The target is a site-specific integrase from Anaerotignum sp., or possibly one domain of it. The binder is a nanobody that sits across two helices and the loop between them.

Target sequence: MKEIRLTAESINTFLQKKTEDGNKPETITEYRRILLALRKWMLPDTALQKETLQQWKIYMQSEGILAVRTINRRLTAVNQFLDFAGERNWQVSCIRLEEKQF

Starting nanobody: QVQLQESGGGLVQAGGSLRLSCAASGYLSDLAMVGWYRQAPGKEREFVAAILSGGSTFYADSVKGRFTISRDNAKNTVYLQMNSLKPEDTAVYYCAAKPLRGGGSTYWGQGTQVTVSS

Modelled complex:
Amino acid sequence: MKEIRLTAESINTFLQKKTEDGNKPETITEYRRILLALRKWMLPDTALQKETLQQWKIYMQSEGILAVRTINRRLTAVNQFLDFAGERNWQVSCIRLEEKQF
Amino acid sequence: QVQLQESGGGLVQAGGSLRLSCAASGYLSDLAMVGWYRQAPGKEREFVAAILSGGSTFYADSVKGRFTISRDNAKNTVYLQMNSLKPEDTAVYYCAAKPLRGGGSTYWGQGTQVTVSS
Repeated sequence: MKEIRLTAESINTFLQKKTEDGNKPETITEYRRILLALRKWMLPDTALQKETLQQWKIYMQSEGILAVRTINRRLTAVNQFLDFAGERNWQVSCIRLEEKQF
Repeated sequence: QVQLQESGGGLVQAGGSLRLSCAASGYLSDLAMVGWYRQAPGKEREFVAAILSGGSTFYADSVKGRFTISRDNAKNTVYLQMNSLKPEDTAVYYCAAKPLRGGGSTYWGQGTQVTVSS
């Protein structure tokens, strides 16, 4: 079974690919910050699981600090990493922007 | 704040078994992840096993097939069943948890000693 970890190496390899694809430096910086934020939230030295991303989505919503657009930007970045890592089936849907807002 | 209390450590002969318990002060379903780590004298802390609130598990290569992590929501406890113990499993074992909500900090227990004699 393929194991997916957010290591310095895996993050840097993904970001190098995104650079080669023509993404701007500020976009690369944002991807790195997002992936590091997910890693910091996880227990140390653990691998990603499908459930991990669903839990992180719940966590970010429950904190009430980040705007929905920001949460969705973070989820989109992680979904791109998952696509790069070959696990599109683990991708997490974004929060629907048409939901009632208060 | 989540409080974690480990128990079940002790002295055991090689080849023997122990079950460690990690009792949480809150509901286990409010913890995104619960894991076990261990640290032998003079060594860095290392990952042993983790279980997510939905039941997904994963293990370090060194313990696969010998250790099993499980949870019991009724007892609000996570277990580490350790079989076929080896002297190199000797360490202080720590429970760690990551809540789904509130703060994002990792909470650690105080540790329980496991000693495997040859």

Residues are numbered sequentially along each chain, not by an antibody scheme. The site runs from target Lys40 and Trp41, through a loop bearing Leu43, Pro44 and Thr46, to a helix presenting Glu51, Gln55, Ile58 and Tyr59. All structures and effects here come from computation and may not reflect real binding. Every substitution is in the binder, and each mutant is compared with the parent sequence, the best design up to that point.

## Mutant 1

In CDR2, Ser53 hydrogen-bonds to target Glu51 and Gln55. In CDR3, Ala97 grazes target Leu43, and Gly104 target Trp41 and Tyr59. What does Ser53→Asn/Ala97→Val/Gly104→Met do to affinity?

It raises predicted affinity, and this becomes the parent sequence. Met104 packs against target Lys40 and Trp41, Asn53 bonds to target Glu51 only through its backbone, and Val97 stays peripheral. The added nonpolar contact may help, though no substitution is tested alone.

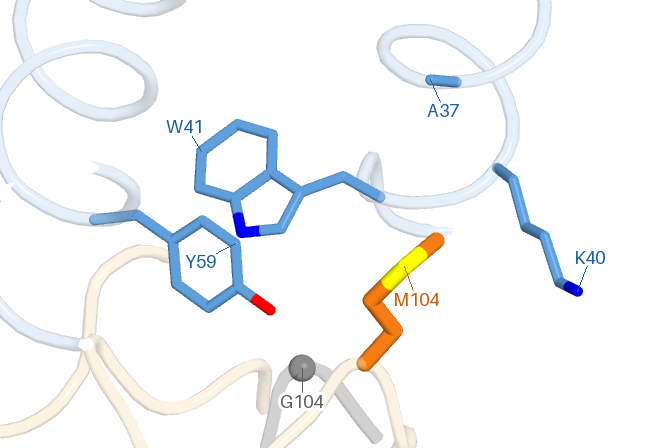
Gly104→Met beside target Lys40, Trp41 and Tyr59, with the old side chain gray, the new one orange and target residues blue. Each close-up shows one of several predicted models, with close polar atoms joined by dashes; the text counts only contacts that most of the models share.

## Mutant 2

Leu52 rests on target Glu51 and Thr52, and Leu100 on target Ile58. Gly102's backbone bonds to target Glu63, while Thr106 brushes target Leu43. Would Leu52→Arg/Leu100→Phe/Gly102→Ile/Thr106→Arg bind less well than the parent sequence?

Yes, far less well in the prediction. No reliable binding arrangement emerges, so contacts cannot explain the loss, though four larger side chains may crowd the interface.

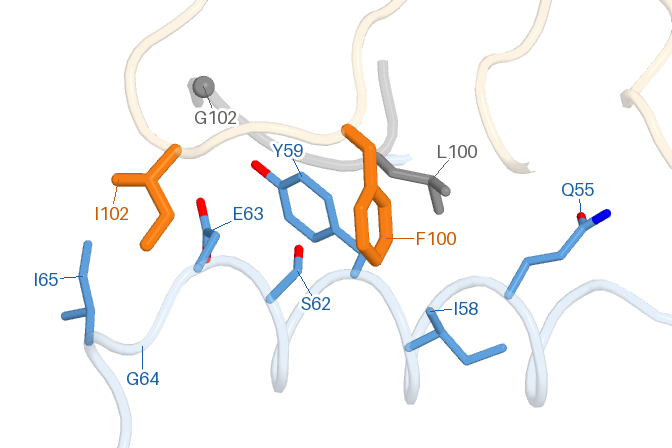
Leu100→Phe/Gly102→Ile near target Ile58, Ser62 and Glu63.

## Mutant 3

Asn53's backbone bonds to target Glu51, and Phe58 in CDR2 lies against target Thr46 and Gln49. Can Asn53→Ser/Phe58→Asp out-bind the parent sequence?

Yes, it is predicted to, and both substitutions carry forward. Ser53 regains its side-chain bonds to target Glu51 and Gln55. Asp58 forms a salt bridge with target Arg5 and bonds to the backbone of target Ala47. These polar links probably outweigh the lost ring packing and the like charge of nearby target Glu3.

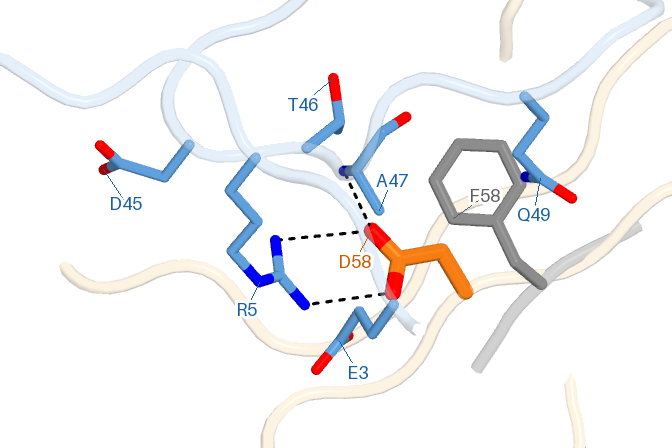
Phe58→Asp among target Glu3, Arg5, Thr46 and Ala47.

## Mutant 4

Gly55 skims target Glu51, and Asp58 pairs with target Arg5. Leu100 packs on target Gln55 and Ile58, and Arg101 on target Ser62. Is binding tighter, looser or the same with Gly55→Asn/Asp58→Gly/Leu100→Asn/Arg101→Ser?

Much looser, as modelled. Gly58 cannot make the salt bridge, Asn100 keeps only target Ile58, and Asn55 and Ser101 offer little contact. Losing anchors in two loops at once is a likely cause.

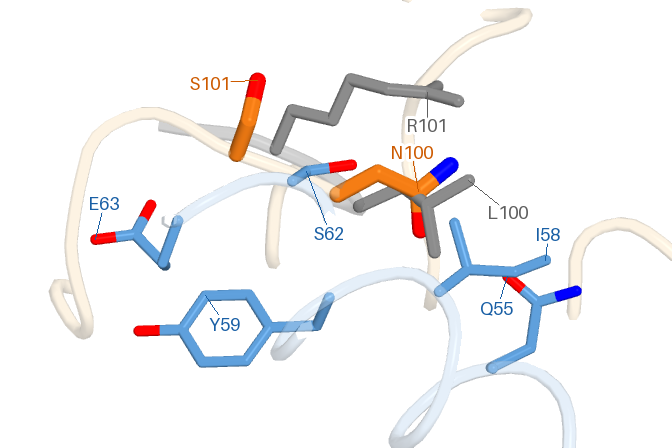
Leu100→Asn/Arg101→Ser near target Gln55, Ile58 and Ser62.

## Mutant 5

Ser56 bonds to target Glu51, and Gly103's backbone to target Glu63. Pro99 has no lasting contact, while Met104 covers target Lys40, Trp41 and Tyr59. Is binding enhanced by Ser56→Gly/Pro99→Lys/Gly103→Ser/Met104→Gly?

Yes, predicted binding is enhanced, giving a new parent sequence. Ser103's backbone bonds to target Tyr59, and binder Ala32 and Leu52 gain packing on target Gln55 and Gln49 respectively. Gly56, Lys99 and Gly104 touch only lightly, so methionine's packing is dispensable here. The contacts do not clearly explain the gain, but the loops may settle more comfortably.

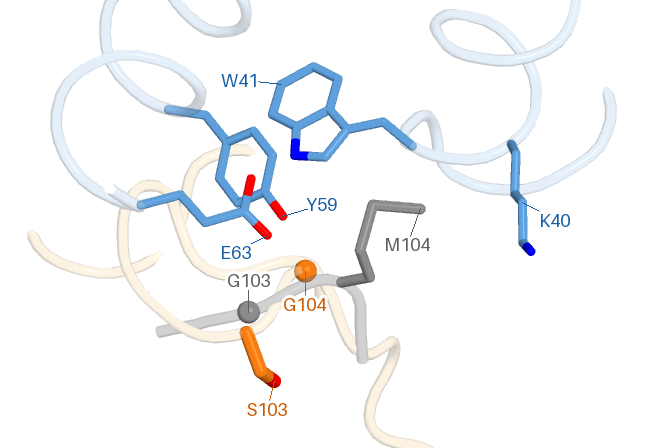
Met104→Gly/Gly103→Ser beside target Lys40, Trp41, Tyr59 and Glu63.

## Mutant 6

Ala50, Gly55 and Gly56 lightly touch target Thr46, Glu51 and Gln49 respectively, while Arg101 lies on target Ile58 and Ser62. Would Ala50→Leu/Gly55→Leu/Gly56→Ser/Arg101→Glu compromise the binder's hold?

Yes, the predicted hold weakens. Leu50 packs on target Thr46 and Ser56 bonds to target Glu51, but Glu101 leaves target Ile58. Binder Asp58 loses its salt bridge, and Ser53 its bond to target Glu51, suggesting that extra bulk shifts CDR2.

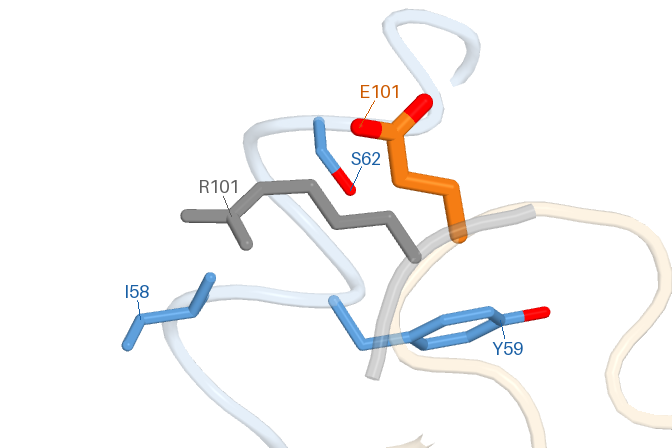
Arg101→Glu near target Ile58, Tyr59 and Ser62.

## Mutant 7

The backbone of binder Tyr59 bonds to target Arg5. Leu100 packs on target Gln55 and Ile58, and Gly104 grazes target Tyr59. What does Tyr59→Phe/Leu100→Tyr/Gly104→Thr do to affinity?

It sharply reduces predicted affinity, leaving no dependable model of the complex. Mutant 2 also has a ring at 100, which hints at a poor fit there without proving it.

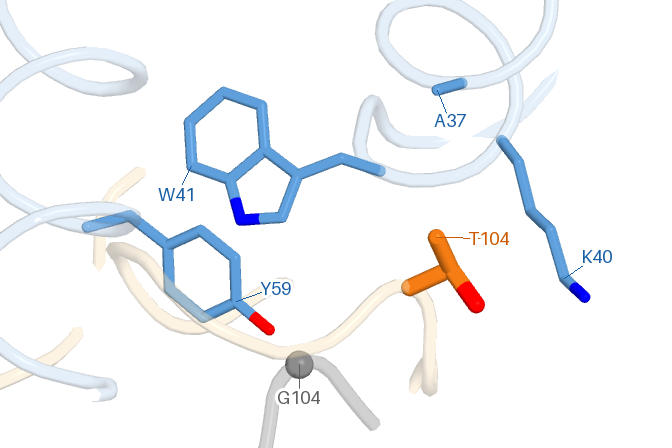
Gly104→Thr, laid onto the parent's pose, near target Lys40, Trp41 and Tyr59.

## Mutant 8

In CDR1, Ala32 nestles against target Trp41 and Gln55, bonding to the latter through its backbone. Gly35 brushes target Leu43, and Gly56 target Gln49. Would Ala32→Lys/Gly35→Val/Gly56→Trp bind less well?

Yes, it is expected to bind far less well, and its placement is uncertain. Three small residues grow together, so crowding is plausible but cannot be located.

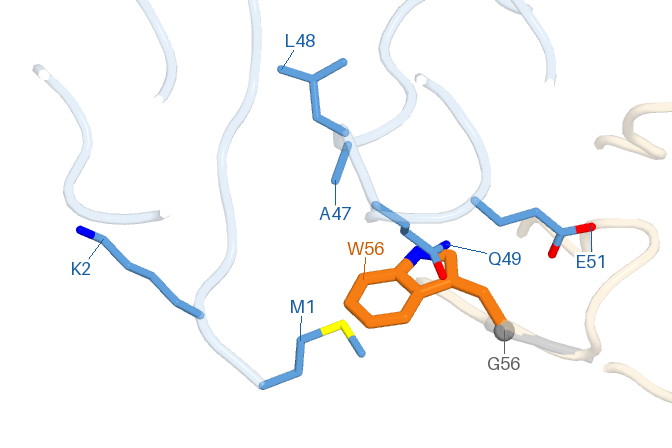
Gly56→Trp, laid onto the parent's pose, near target Gln49 and Glu51.

## Mutant 9

Ala32 contacts target Trp41 and Gln55, and Met33 spans target Trp41, Met42 and Leu43. Can Ala32→Asn/Met33→Leu out-bind the parent sequence?

No, it falls far short in the prediction. Asn32 bonds to target Gln55 but leaves target Trp41, Leu33 misses target Met42, and binder Ser53 releases target Glu51. This patch may suit a small residue beside a long, flexible one.

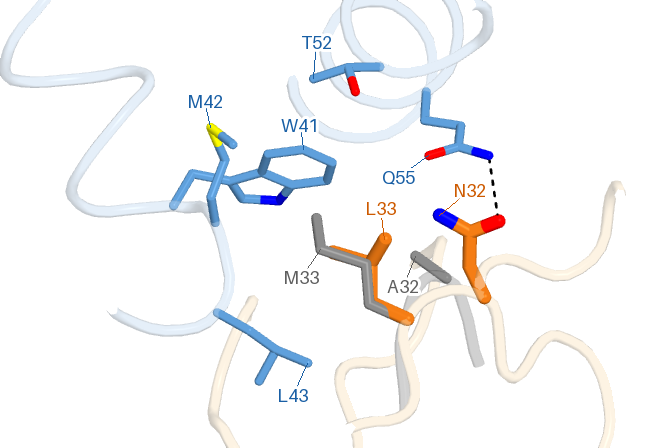
Met33→Leu/Ala32→Asn against target Trp41, Met42, Leu43 and Gln55.

## Mutant 10

Leu52, Ser53 and Gly55 surround target Glu51. Lys98 lies along target Trp41 and Leu43, bonding to the tryptophan's backbone. Does Leu52→Ala/Ser53→Tyr/Gly55→Arg/Lys98→Glu give tighter, looser or the same binding?

Predicted binding is much looser, with no trustworthy pose to inspect. Glutamate cannot donate lysine's hydrogen bond to a backbone carbonyl, but the CDR2 changes could matter as much.

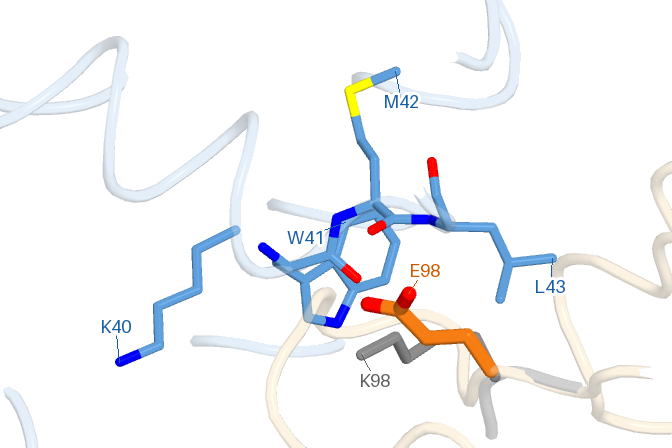
Lys98→Glu, laid onto the parent's pose, beside target Lys40, Trp41 and Leu43.

## Mutant 11

Ser53 bonds to target Glu51 and Gln55, and Ser103's backbone to target Tyr59. Ala96 skims target Leu43, and Gly102 target Tyr59 and Ser62. Is binding enhanced by Ser53→Ala/Ala96→Leu/Gly102→Tyr/Ser103→Arg?

No, modelled binding is diminished. Leu96 packs on target Leu43 and Arg103's backbone bonds to target Glu63, while Tyr102 adds little. Ala53 lacks the hydroxyl for its two bonds, and binder Ala32 also releases target Gln55, which together may explain the decline.

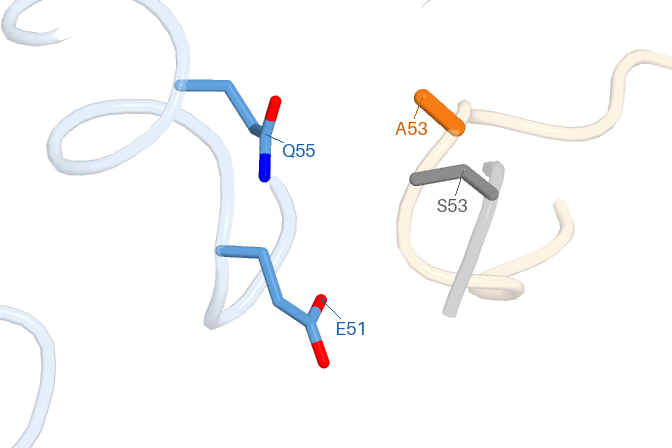
Ser53→Ala beside target Glu51 and Gln55.

## Mutant 12

Leu52 packs on target Gln49 and Glu51, with Gly56 just touching the former. Leu100 and Arg101 cover target Gln55, Ile58 and Ser62. Would Leu52→Phe/Gly56→Ser/Leu100→Met/Arg101→Leu compromise the hold?

Unlikely, as the predicted hold stays about the same, and the parent sequence is kept. Phe52 packs on target Thr46 and Gln49, and Ser56 bonds to target Glu51 in place of Ser53. Met100 and Leu101 keep some packing but leave target Ile58, and binder Ala32 leaves target Gln55. Gains and losses seem to cancel.

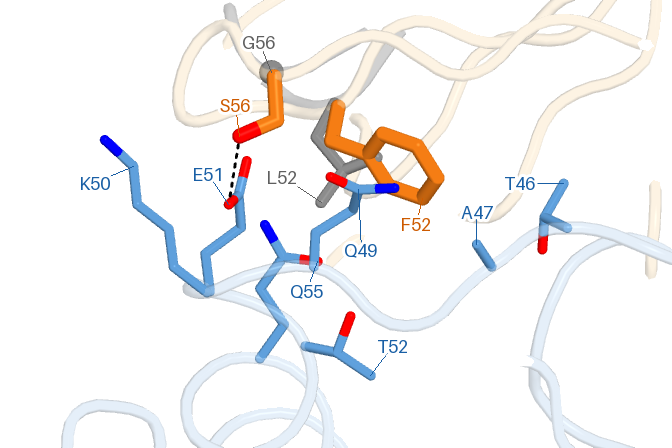
Leu52→Phe/Gly56→Ser near target Thr46, Gln49 and Glu51.

## Mutant 13

Leu52 lies on target Gln49 and Glu51, and Ala96 grazes target Leu43. What does Leu52→Ala/Ala96→Pro do to affinity?

It reduces computed affinity. Ala52 keeps both neighbors and Pro96 packs on target Leu43, but binder Met33 slides from target Trp41 and Met42 toward Thr46. Either substitution might cause this loss of nonpolar packing.

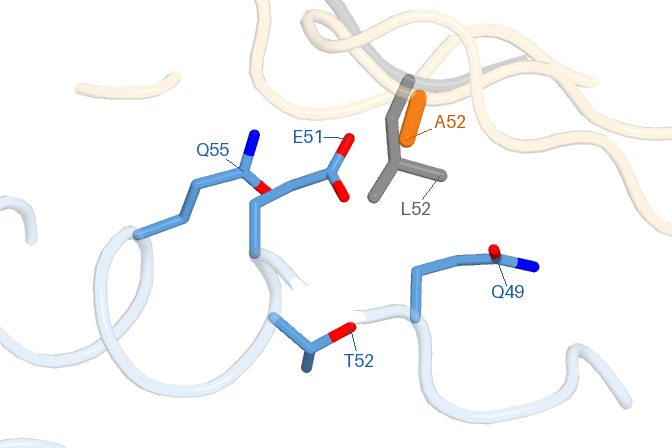
Leu52→Ala near target Gln49, Glu51 and Thr52.

## Mutant 14

Leu52 and, more lightly, Thr57 touch target Gln49. Asp58 holds target Arg5 and Ala47, and Ser103's backbone bonds to target Tyr59. Would Leu52→Lys/Thr57→Val/Asp58→Trp/Ser103→Ala bind less well?

Yes, far less well by prediction, and no clear docking position appears. Tryptophan cannot form the salt bridge and, as in mutant 2, position 52 gains a positive charge. Either could contribute.

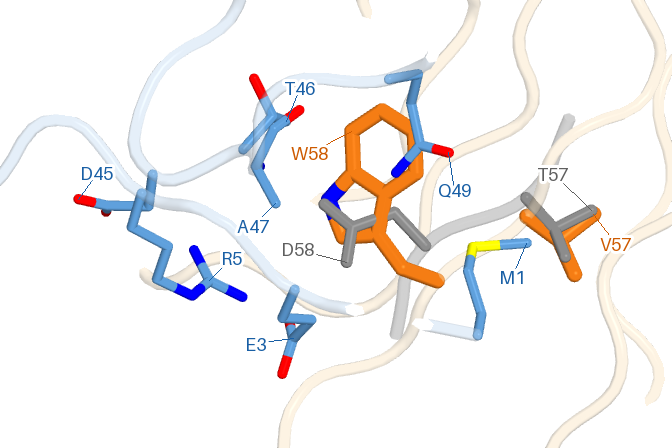
Asp58→Trp/Thr57→Val near target Arg5, Ala47 and Gln49.

## Mutant 15

Ala32 sits against target Trp41 and Gln55, while Asp58 engages target Arg5 and Ala47. Can Ala32→Phe/Asp58→Ser out-bind the parent sequence?

No, it is predicted to fall far short. Phe32 keeps both packing partners but loses the backbone bond, Ser58 merely brushes target Gln49, and binder Leu100 leaves target Ile58. The result fits a preference for alanine at 32 and aspartate at 58, without separating them.

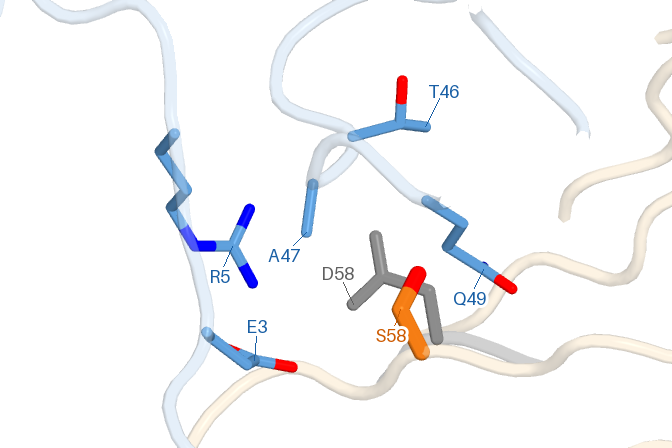
Asp58→Ser near target Arg5, Ala47 and Gln49.

## Mutant 16

Gly54's backbone bonds to target Glu51, Gly56 skims target Gln49, and Arg101 rests on target Ile58 and Ser62. Is binding tighter, looser or the same with Gly54→Gln/Gly56→Pro/Arg101→Asn?

Looser, in the model. Gln54 bonds to target Gln55, Pro56 packs on target Glu51, and Asn101 bonds to target Ser62. Yet positions 53 and 54 both stop bonding to target Glu51, perhaps because replacing two glycines reshapes the turn.

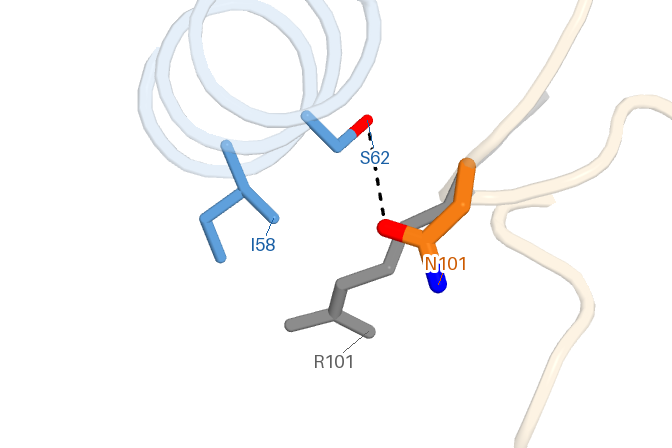
Arg101→Asn beside target Ile58 and Ser62.

## Mutant 17

Gly56 brushes target Gln49, and the backbone of binder Tyr59 bonds to target Arg5. Ser103 and Gly104 meet target Tyr59. Is binding enhanced by Gly56→Arg/Tyr59→Asp/Ser103→Thr/Gly104→Asp?

No, predicted binding is greatly diminished. Arg56 forms a salt bridge with target Glu51, and Asp104 packs on target Trp41 and Tyr59. However, Asp59 and Thr103 lose their backbone bonds, and binder Met33 leaves target Trp41 and Met42. The new contacts apparently cannot repay those losses.

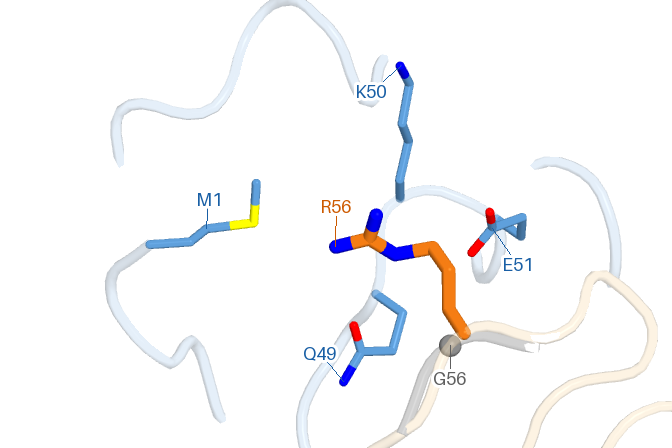
Gly56→Arg near target Gln49, Lys50 and Glu51.

## What the target asks of a binder

The best design is mutant 5, predicted to bind far better than the start and with a confidently modelled interface. It carries Ser56→Gly/Phe58→Asp/Ala97→Val/Pro99→Lys/Gly103→Ser.

Final nanobody: QVQLQESGGGLVQAGGSLRLSCAASGYLSDLAMVGWYRQAPGKEREFVAAILSGGGTDYADSVKGRFTISRDNAKNTVYLQMNSLKPEDTAVYYCAVKKLRGSGSTYWGQGTQVTVSS

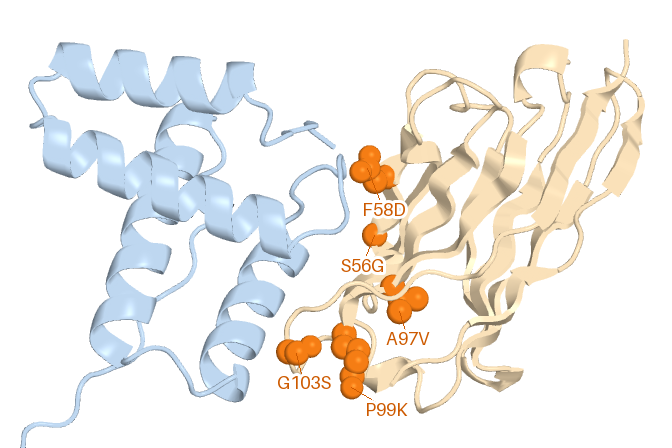
The final complex, with the target pale blue, the binder pale orange and side chains that differ from the start as orange spheres.

The predictions favor a small Ala32 and a flexible Met33 against the patch formed by target Trp41, Met42 and Leu43, with Lys98 alongside to bond to the target backbone. Framework Tyr37 and Phe47, never varied, cover the target loop from Pro44 to Thr46.

In CDR2, they favor a nonpolar residue at 52, a compact turn in which Ser53 and Gly54 donate hydrogen bonds to target Glu51, and an acidic Asp58 facing target Arg5. In CDR3, Leu100 and Arg101 lie along target Gln55, Ile58 and Ser62, although methionine and leucine there appear in a mutant that ties.

Designs fare worse when they enlarge Ala32, remove Asp58, put a ring at 100, place a positive charge at 52 or load the CDR2 turn with bulky side chains. These substitutions always come with others, so each warning is an inference. Overall, the predictions favor keeping the existing anchors over adding contacts that displace them.